Designing a minibinder against a phospholipase D-like protein

The target is a phospholipase D-like domain-containing protein from Bacteroidota, or possibly one domain of it.

Target sequence: MAKFLNTTGVSYHLEELIKNTKDKLILISPYLQFTDRIKEHLTNLNIQKKDIRIVYRENKLHFEENNWLESQIGIRTSLCKNLHAKCYINENEAIITSMNLYEFSQQNNNEMGVYISKAL

Starting binder sequence: GPYDFIYELASMTEDEIEEMDDEQLEEWKEKLMKFMNELIEQFKKEGEPAGVIAENEEAVEEVKDLSLDDFRKVLIDLRYGFYYALKYLKENQ

Folding the sequences together gives this model.
């Protein structure tokens, strides 16, 4: 099944995707900035020994995020040179988002997304 | 169907998208808008709330109004997302 998402839909489905991960979670984003809620969800998955992989663009990690991520033993990270897109994947579903359509919009949070799940 | 667009875009390289001329970008903009409208029609058939439908129809207008340079950036972002999503979901089948 495929589903198109606006900004509000992307935010809601992302948190649900992370929370509902059974075995594997892959986060792909050029720039990583985690809310405390997302950090809590990732920490819980890591304690449960789920396979968490994070792919980001060279040296785009903020200092505080880098320190937190290094403290999370077991979370695997990789660099992707020309990474431009955000993609969040677990074993059953994926959310693909674009960069902001208008970088200079009032809130800088205008995103579009596609939700993909395994066929029923 | 809608998966054809996803597969077609994921099979392109970033270099191929960078090299698109204006005519090719317009063609791909029309392809993306068609894909989005097909999904909106599916939402209507599934009984999604009118507010959800309206938000998605607004997103189609946002794509329509993009400059070709901004659309190229959107297309590259979607290409990487579809490529990784298909690769990972395929590996878990």

All structures here are computed, and every statement about binding is a prediction from a modelled interface, not a measurement.

What happens when the binder's fourth helix takes two mutations, Asn56 to Leu and Ala59 to Met? The modelled interaction gets much stronger. The starting design has no reliable binding position, whereas this mutant rests Leu56 against the target's Phe4, Leu5 and Asn6, and Met59 against its Phe4, Asn6, Asn110 and Met112. Both new side chains are hydrophobic and probably help bury Phe4, though their shares cannot be separated. This mutant becomes the running best.

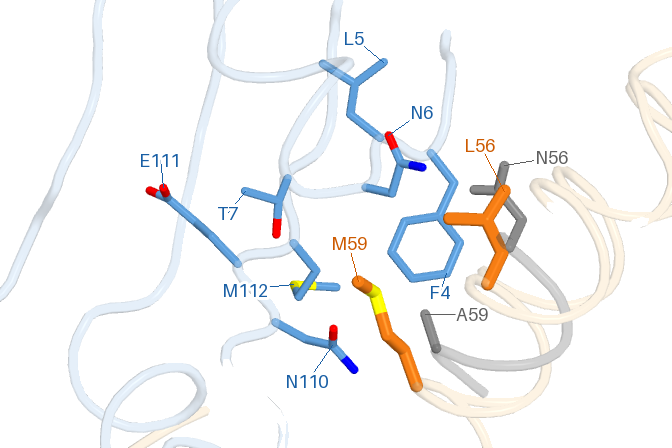
Asn56 to Leu and Ala59 to Met near the target's Phe4, Leu5, Asn6 and Met112, with old side chains gray, new ones orange and target residues blue. Only one of the repeated predictions is pictured each time, with dashes for its possible hydrogen bonds; the text counts only contacts that most of the models share.

How does Lys90 to Glu, a charge reversal in a binder loop, fare? It is predicted to impair binding. Neither side chain keeps a steady hold on the target. Elsewhere, binder Tyr88 gains contact with the target's Lys24 and Asn90, while binder Met59 leaves Asn110. These shifts do not clearly explain the result, and Lys90 stays.

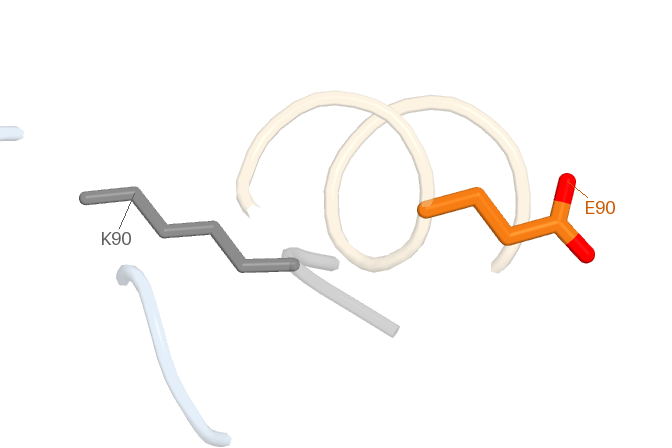
Lys90 to Glu, with the old binder laid onto the new pose and no target residue near enough to draw.

What follows from Val60 to Asn in the binder's fourth helix? The modelled interface deteriorates sharply. Valine only grazes the target's Phe4, and asparagine makes no lasting contact. Binder Met36 gains the target's Met112, but binder Met59, Val63 and Val74 lose Asn110, Leu101 and Asn100, respectively. Valine may support the helix packing that positions these residues, a role poorly suited to polar asparagine. Val60 is kept.

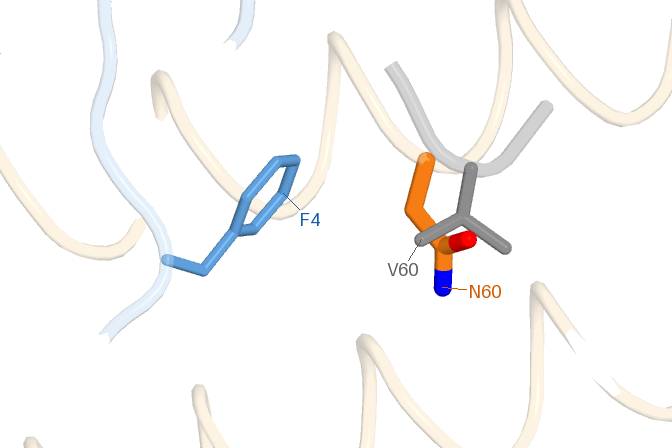
Val60 to Asn beside the target's Phe4.

Suppose the binder takes Leu66 to Met in a loop and Asp77 to Met in its fifth helix: what then? The mutant is predicted to bind far worse, with no dependable placement on the target. Previously, Leu66 lay against the target's Phe104, while Asp77 touched His84 and hydrogen-bonded to Ser98, Asn100 and the backbone of Met99 and Asn100. A long, nonpolar methionine may fit that polar site badly, but the pair does not isolate either mutation. Both are dropped.

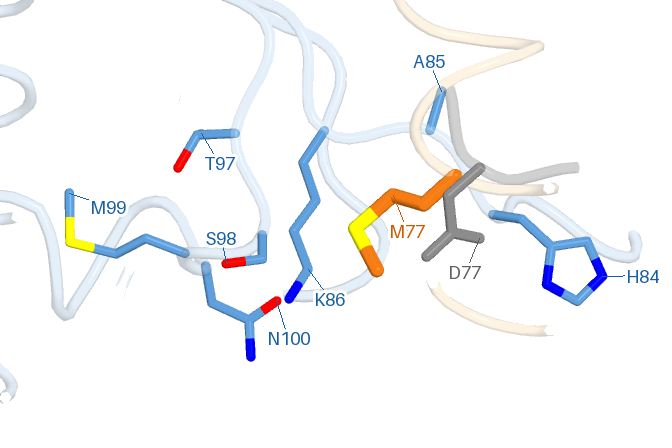
Asp77 to Met among the target's His84, Ser98, Met99 and Asn100.

What is the effect of Leu56 to Gln in the binder's fourth helix? It is expected to reduce affinity. Leucine covers the target's Phe4, Leu5 and Asn6; glutamine keeps only Phe4, adding a hydrogen bond to its backbone. Binder Ile40 also loses Phe4, and binder Met59 loses Asn110. The new bond apparently cannot repay the lost nonpolar packing, so Leu56 remains.

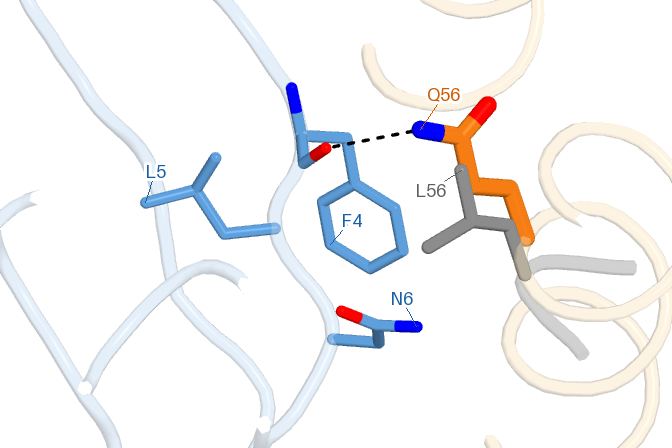
Leu56 to Gln next to the target's Phe4, Leu5 and Asn6.

How does the design respond to Tyr88 to Glu in its fifth helix? The modelled interface improves. Like tyrosine, glutamate lies against the target's Ile26 and Ile89, but it also forms a salt bridge with the target's Lys24. Binder Tyr80 picks up the target's Ala85 as well. Adding a charge pair while preserving the packing is the likely benefit, and Glu88 joins the running best.

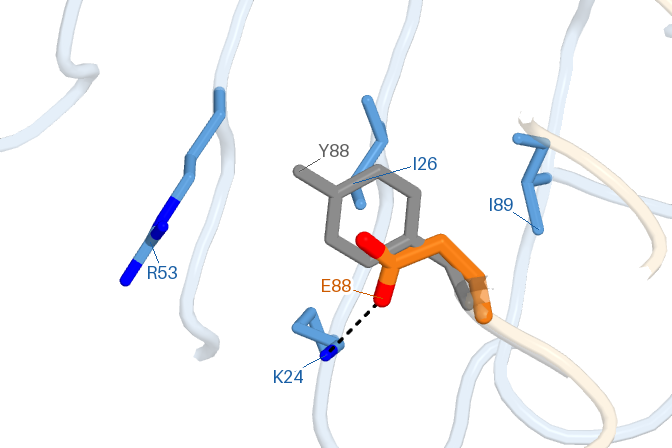
Tyr88 to Glu with the target's Lys24, Ile26, Arg53 and Ile89.

What comes of pairing Tyr3 to Gln in the binder's first helix with Phe82 to Leu in its fifth? Predicted binding is severely impaired, and the model finds no convincing complex. Tyr3 had rested on the target's Met1 and hydrogen-bonded to its backbone, while Phe82 had covered the target's Ile96, Val114 and Ile116. Smaller side chains may leave these hydrophobic surfaces poorly covered, although either mutation could be responsible. Neither is kept.

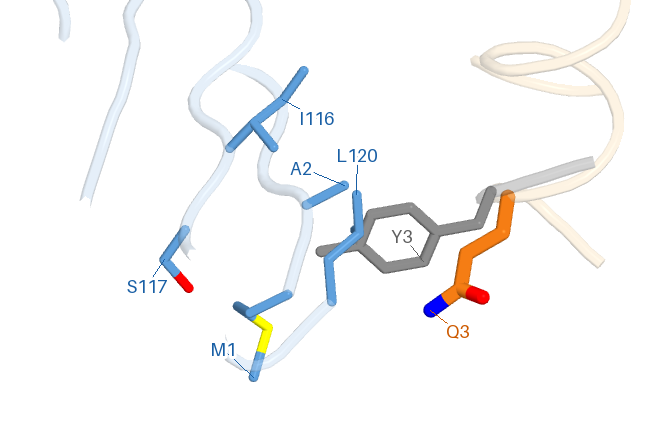
Tyr3 to Gln near the target's Met1, Ala2, Ile116 and Ser117.

And Tyr3 to Asp, together with Asp70 to Ser in the binder's fifth helix? The modelled interaction gets far weaker, again with no settled binding position. The mutations remove the tyrosine that lay on the target's Met1 and the aspartate that lay on its Phe104. Two poor mutants now share the loss of Tyr3, which suggests that its ring matters, but each carries a second mutation. The running best stands.

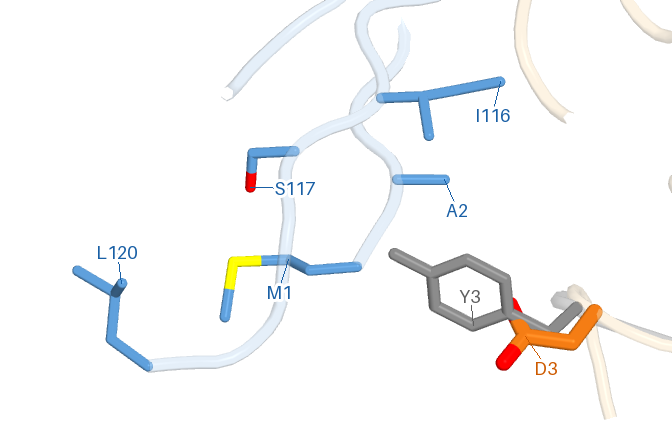
Tyr3 to Asp near the target's Met1, Ala2, Ile116 and Ser117.

What do Lys73 to Ile in the binder's fifth helix and Gln93 to Glu at its tail do? Predicted binding stays about the same. Isoleucine meets the target's Asn100 and Phe104 just as lysine does, suggesting that a hydrocarbon surface suffices there. Binder residue 93 only brushes the target's Lys118 in either form. Binder Asp77 loses its bond to the Met99 backbone, and binder Tyr80 and Tyr84 leave the target's Ala85, at no evident net cost. The pair is not adopted.

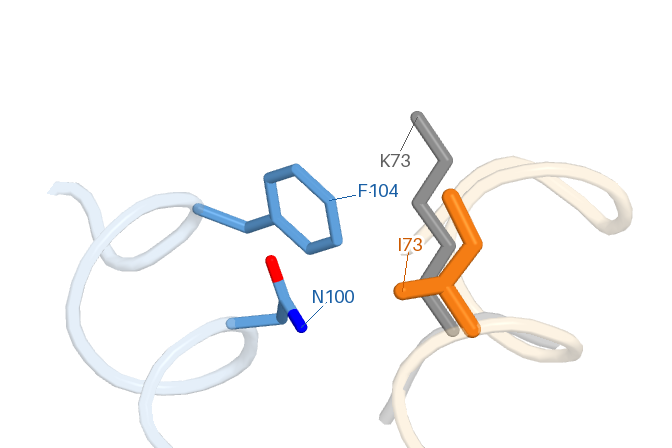
Lys73 to Ile beside the target's Asn100 and Phe104.

Where does Phe43 to Val in the binder's third helix, combined with Asp77 to Leu, lead? The mutant is expected to have much lower affinity. Phenylalanine lies on the target's Lys3 and Phe4, whereas valine scarcely reaches Phe4. Leu77 touches the target's His84 and Ser98 but cannot make the aspartate's hydrogen bonds. Binder Glu48 gains a salt bridge to Lys3, but binder Leu39, Leu56 and Met59 lose Lys3, Leu5 and Glu111, respectively. Either mutation could contribute, and both are discarded.

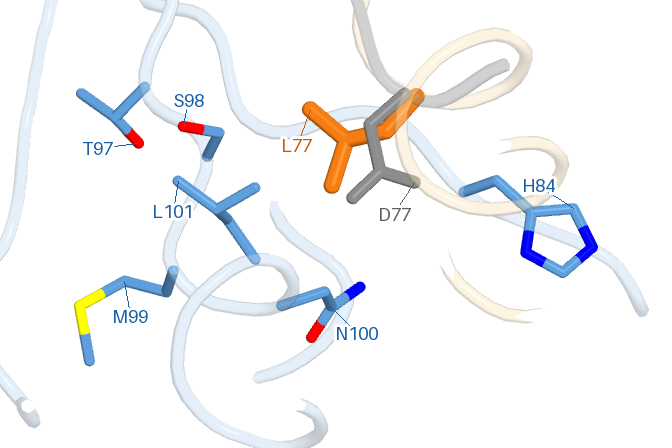
Asp77 to Leu among the target's His84, Ser98, Met99 and Asn100.

What does Asp77 to Leu do alone? The modelled interface deteriorates drastically, leaving no trustworthy binding arrangement. This mutation is therefore enough for a large loss without Val43. Aspartate had hydrogen-bonded to the target's Ser98, Asn100 and nearby backbone, and leucine plausibly crowds these polar groups while offering them no partner. Asp77 is retained.

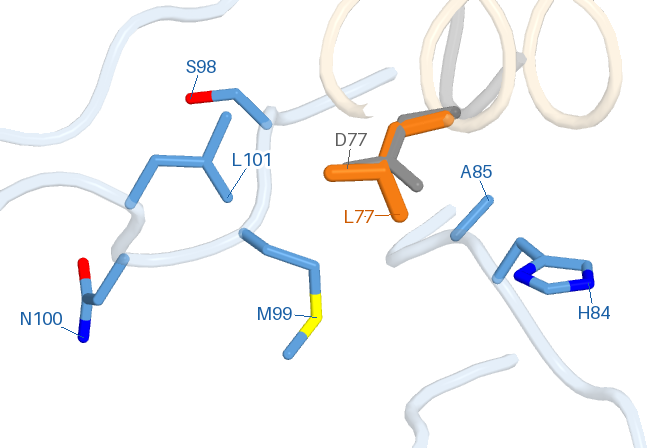
Asp77 to Leu with the target's His84, Ala85, Ser98 and Asn100.

How does Phe43 to Gln, in the binder's third helix, turn out? It is expected to enhance affinity. Glutamine preserves the packing on the target's Lys3 and Phe4 and adds a hydrogen bond to the Phe4 backbone. That probably outweighs binder Met59 leaving Glu111 and binder Tyr84 leaving the target's Ala85. Unlike glutamine at position 56, it gains the bond without giving up its own neighbours. The running best now carries Gln43.

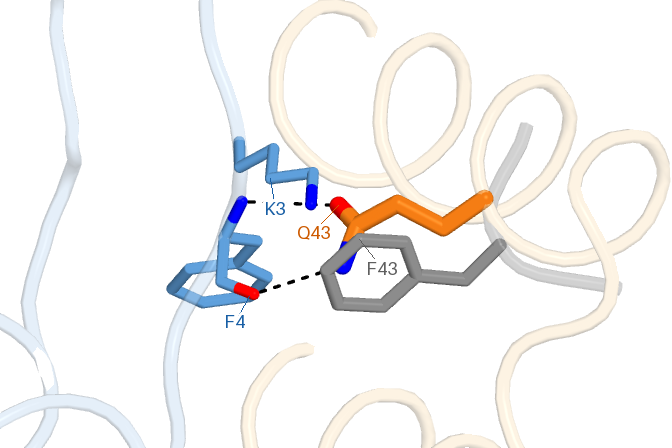
Phe43 to Gln beside the target's Lys3 and Phe4.

What results from Tyr84 to Val in the binder's fifth helix and Glu91 to Leu in the loop beyond? The mutant is predicted to bind better. Binder residue 84 switches from the target's Ile28 to its Ile89, and residue 91 trades a glancing contact with Lys24 for one with Ile116. Aliphatic side chains may suit these isoleucines, but such small shifts do not show which mutation helps. Both are carried forward.

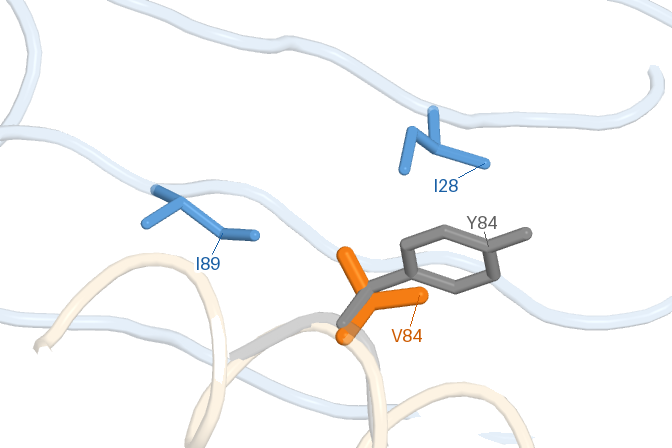
Tyr84 to Val with the target's Ile28 and Ile89.

How about Gln43 to Tyr, with Glu55 to Asn in the binder's fourth helix? The modelled interaction holds roughly steady. Tyr43 gives up the target's Lys3 but still lies on Phe4 and bonds to its backbone, while Asn55 bonds to the target's Asn6 as glutamate did. Binder Met59 also regains Asn110 and Glu111. Preserving the hydrogen bonds may matter more than which side chains supply them. The running best is unchanged.

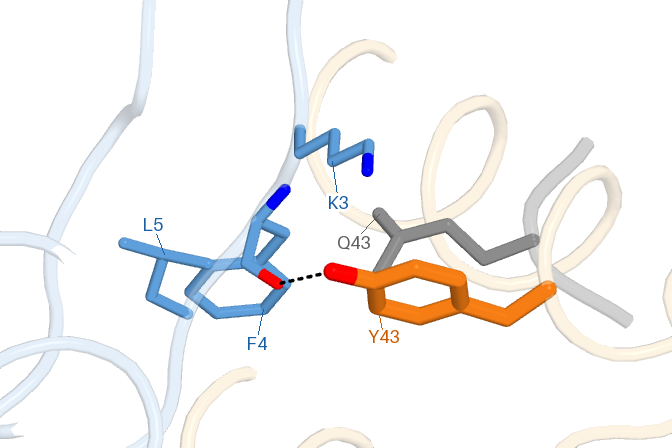
Gln43 to Tyr near the target's Lys3, Phe4 and Leu5.

What happens with Glu62 to Gln in the binder's fourth helix and Asp77 to Ala? Expected affinity is essentially unchanged. Gln62 loses the hydrogen bond to the target's Ser105 and only skims Leu101 and Asn110. Ala77 makes none of the aspartate's bonds and touches just the target's Ala85. Binder Val63 loses Leu101, and binder Lys73 and Val74 lose Asn100. The contacts do not explain why so much loss is tolerated. At least in this pairing, Asp77 is dispensable, which suggests that leucine's problem is nonpolar bulk more than missing bonds. Neither mutation is taken up.

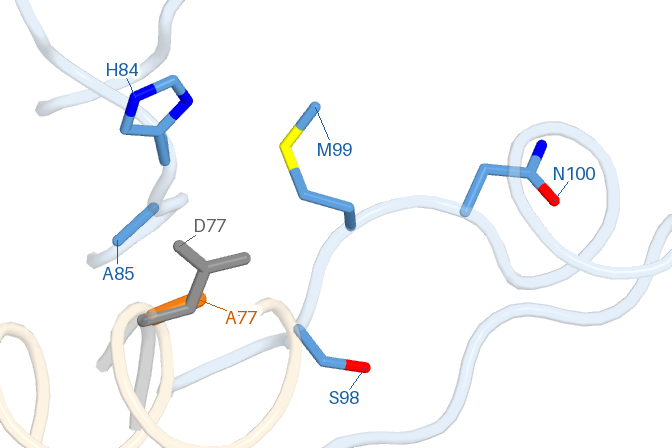
Asp77 to Ala among the target's His84, Ala85, Ser98 and Asn100.

What does Glu58 to Ile change in the binder's fourth helix? The mutant is predicted to bind about as well. Glutamate hardly reaches the target's Gln107, and isoleucine finds no regular partner, so the position seems peripheral. Binder Val63 and Tyr80 lose the target's Leu101 and Ile28 without apparent consequence. Glu58 stays.

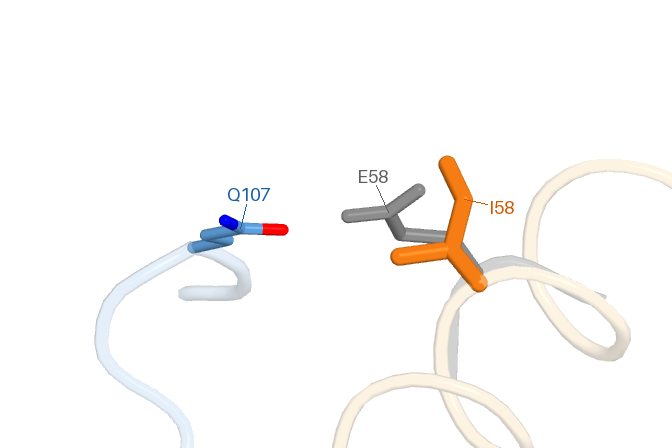
Glu58 to Ile near the target's Gln107.

How do the binder mutations Glu62 to Ile and Val84 to Ile fare together? The modelled interface neither improves nor deteriorates appreciably. Ile62 still leans on the target's Ser105 without the hydrogen bond, and Ile84 meets the target's Ile89 as valine does. The Ser105 bond again appears optional, and the extra carbon at position 84 brings no evident benefit. The pair is set aside.

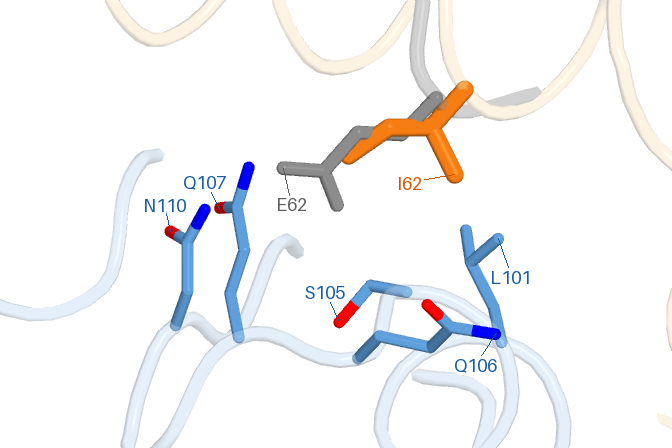
Glu62 to Ile near the target's Leu101, Ser105, Gln107 and Asn110.

The best design overall carries Phe43 to Gln, Asn56 to Leu, Ala59 to Met, Tyr84 to Val, Tyr88 to Glu and Glu91 to Leu. It is predicted to bind far better than the start, with a confidently modelled interface.

Final binder sequence: GPYDFIYELASMTEDEIEEMDDEQLEEWKEKLMKFMNELIEQQKKEGEPAGVIAELEEMVEEVKDLSLDDFRKVLIDLRYGFYVALKELKLNQ

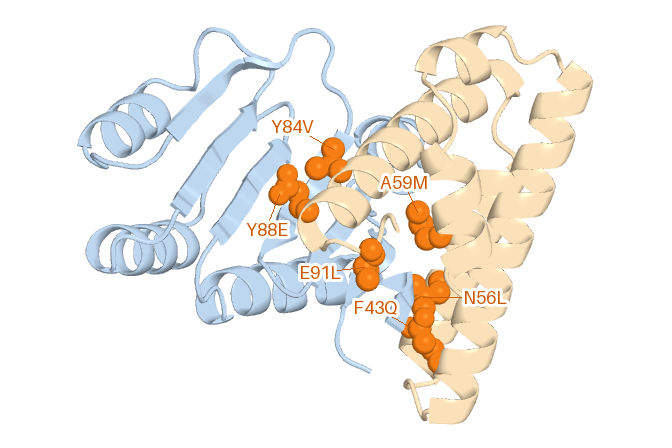
The final complex, with the target pale blue, the binder pale orange and the side chains that differ from the start as orange spheres.

What, then, does this target want from a binder? The predictions favor hydrophobic coverage around its Phe4, supplied by binder Leu56 along with Met36, Leu39 and Ile40, with Met59 nearby on the target's Leu101 and Met112. They favor polar groups that add a bond while preserving packing: binder Gln43 at the Phe4 backbone and Glu88 at the target's Lys24. On evidence from paired mutations only, they also favor keeping binder Tyr3 on the target's Met1 and Phe82 on its Ile96, Val114 and Ile116, keeping Leu66 and Asp70 on its Phe104, and using aliphatic residues at binder positions 84 and 91.

Binder position 77, facing the target's Ser98 and Asn100, suits aspartate and may accept alanine, while positions 55, 58, 62, 73 and 93 appear tolerant of the substitutions tried. The predictions weigh against bulky nonpolar side chains at 77, polar amides in place of Leu56 or Val60, and reversing the charge of Lys90.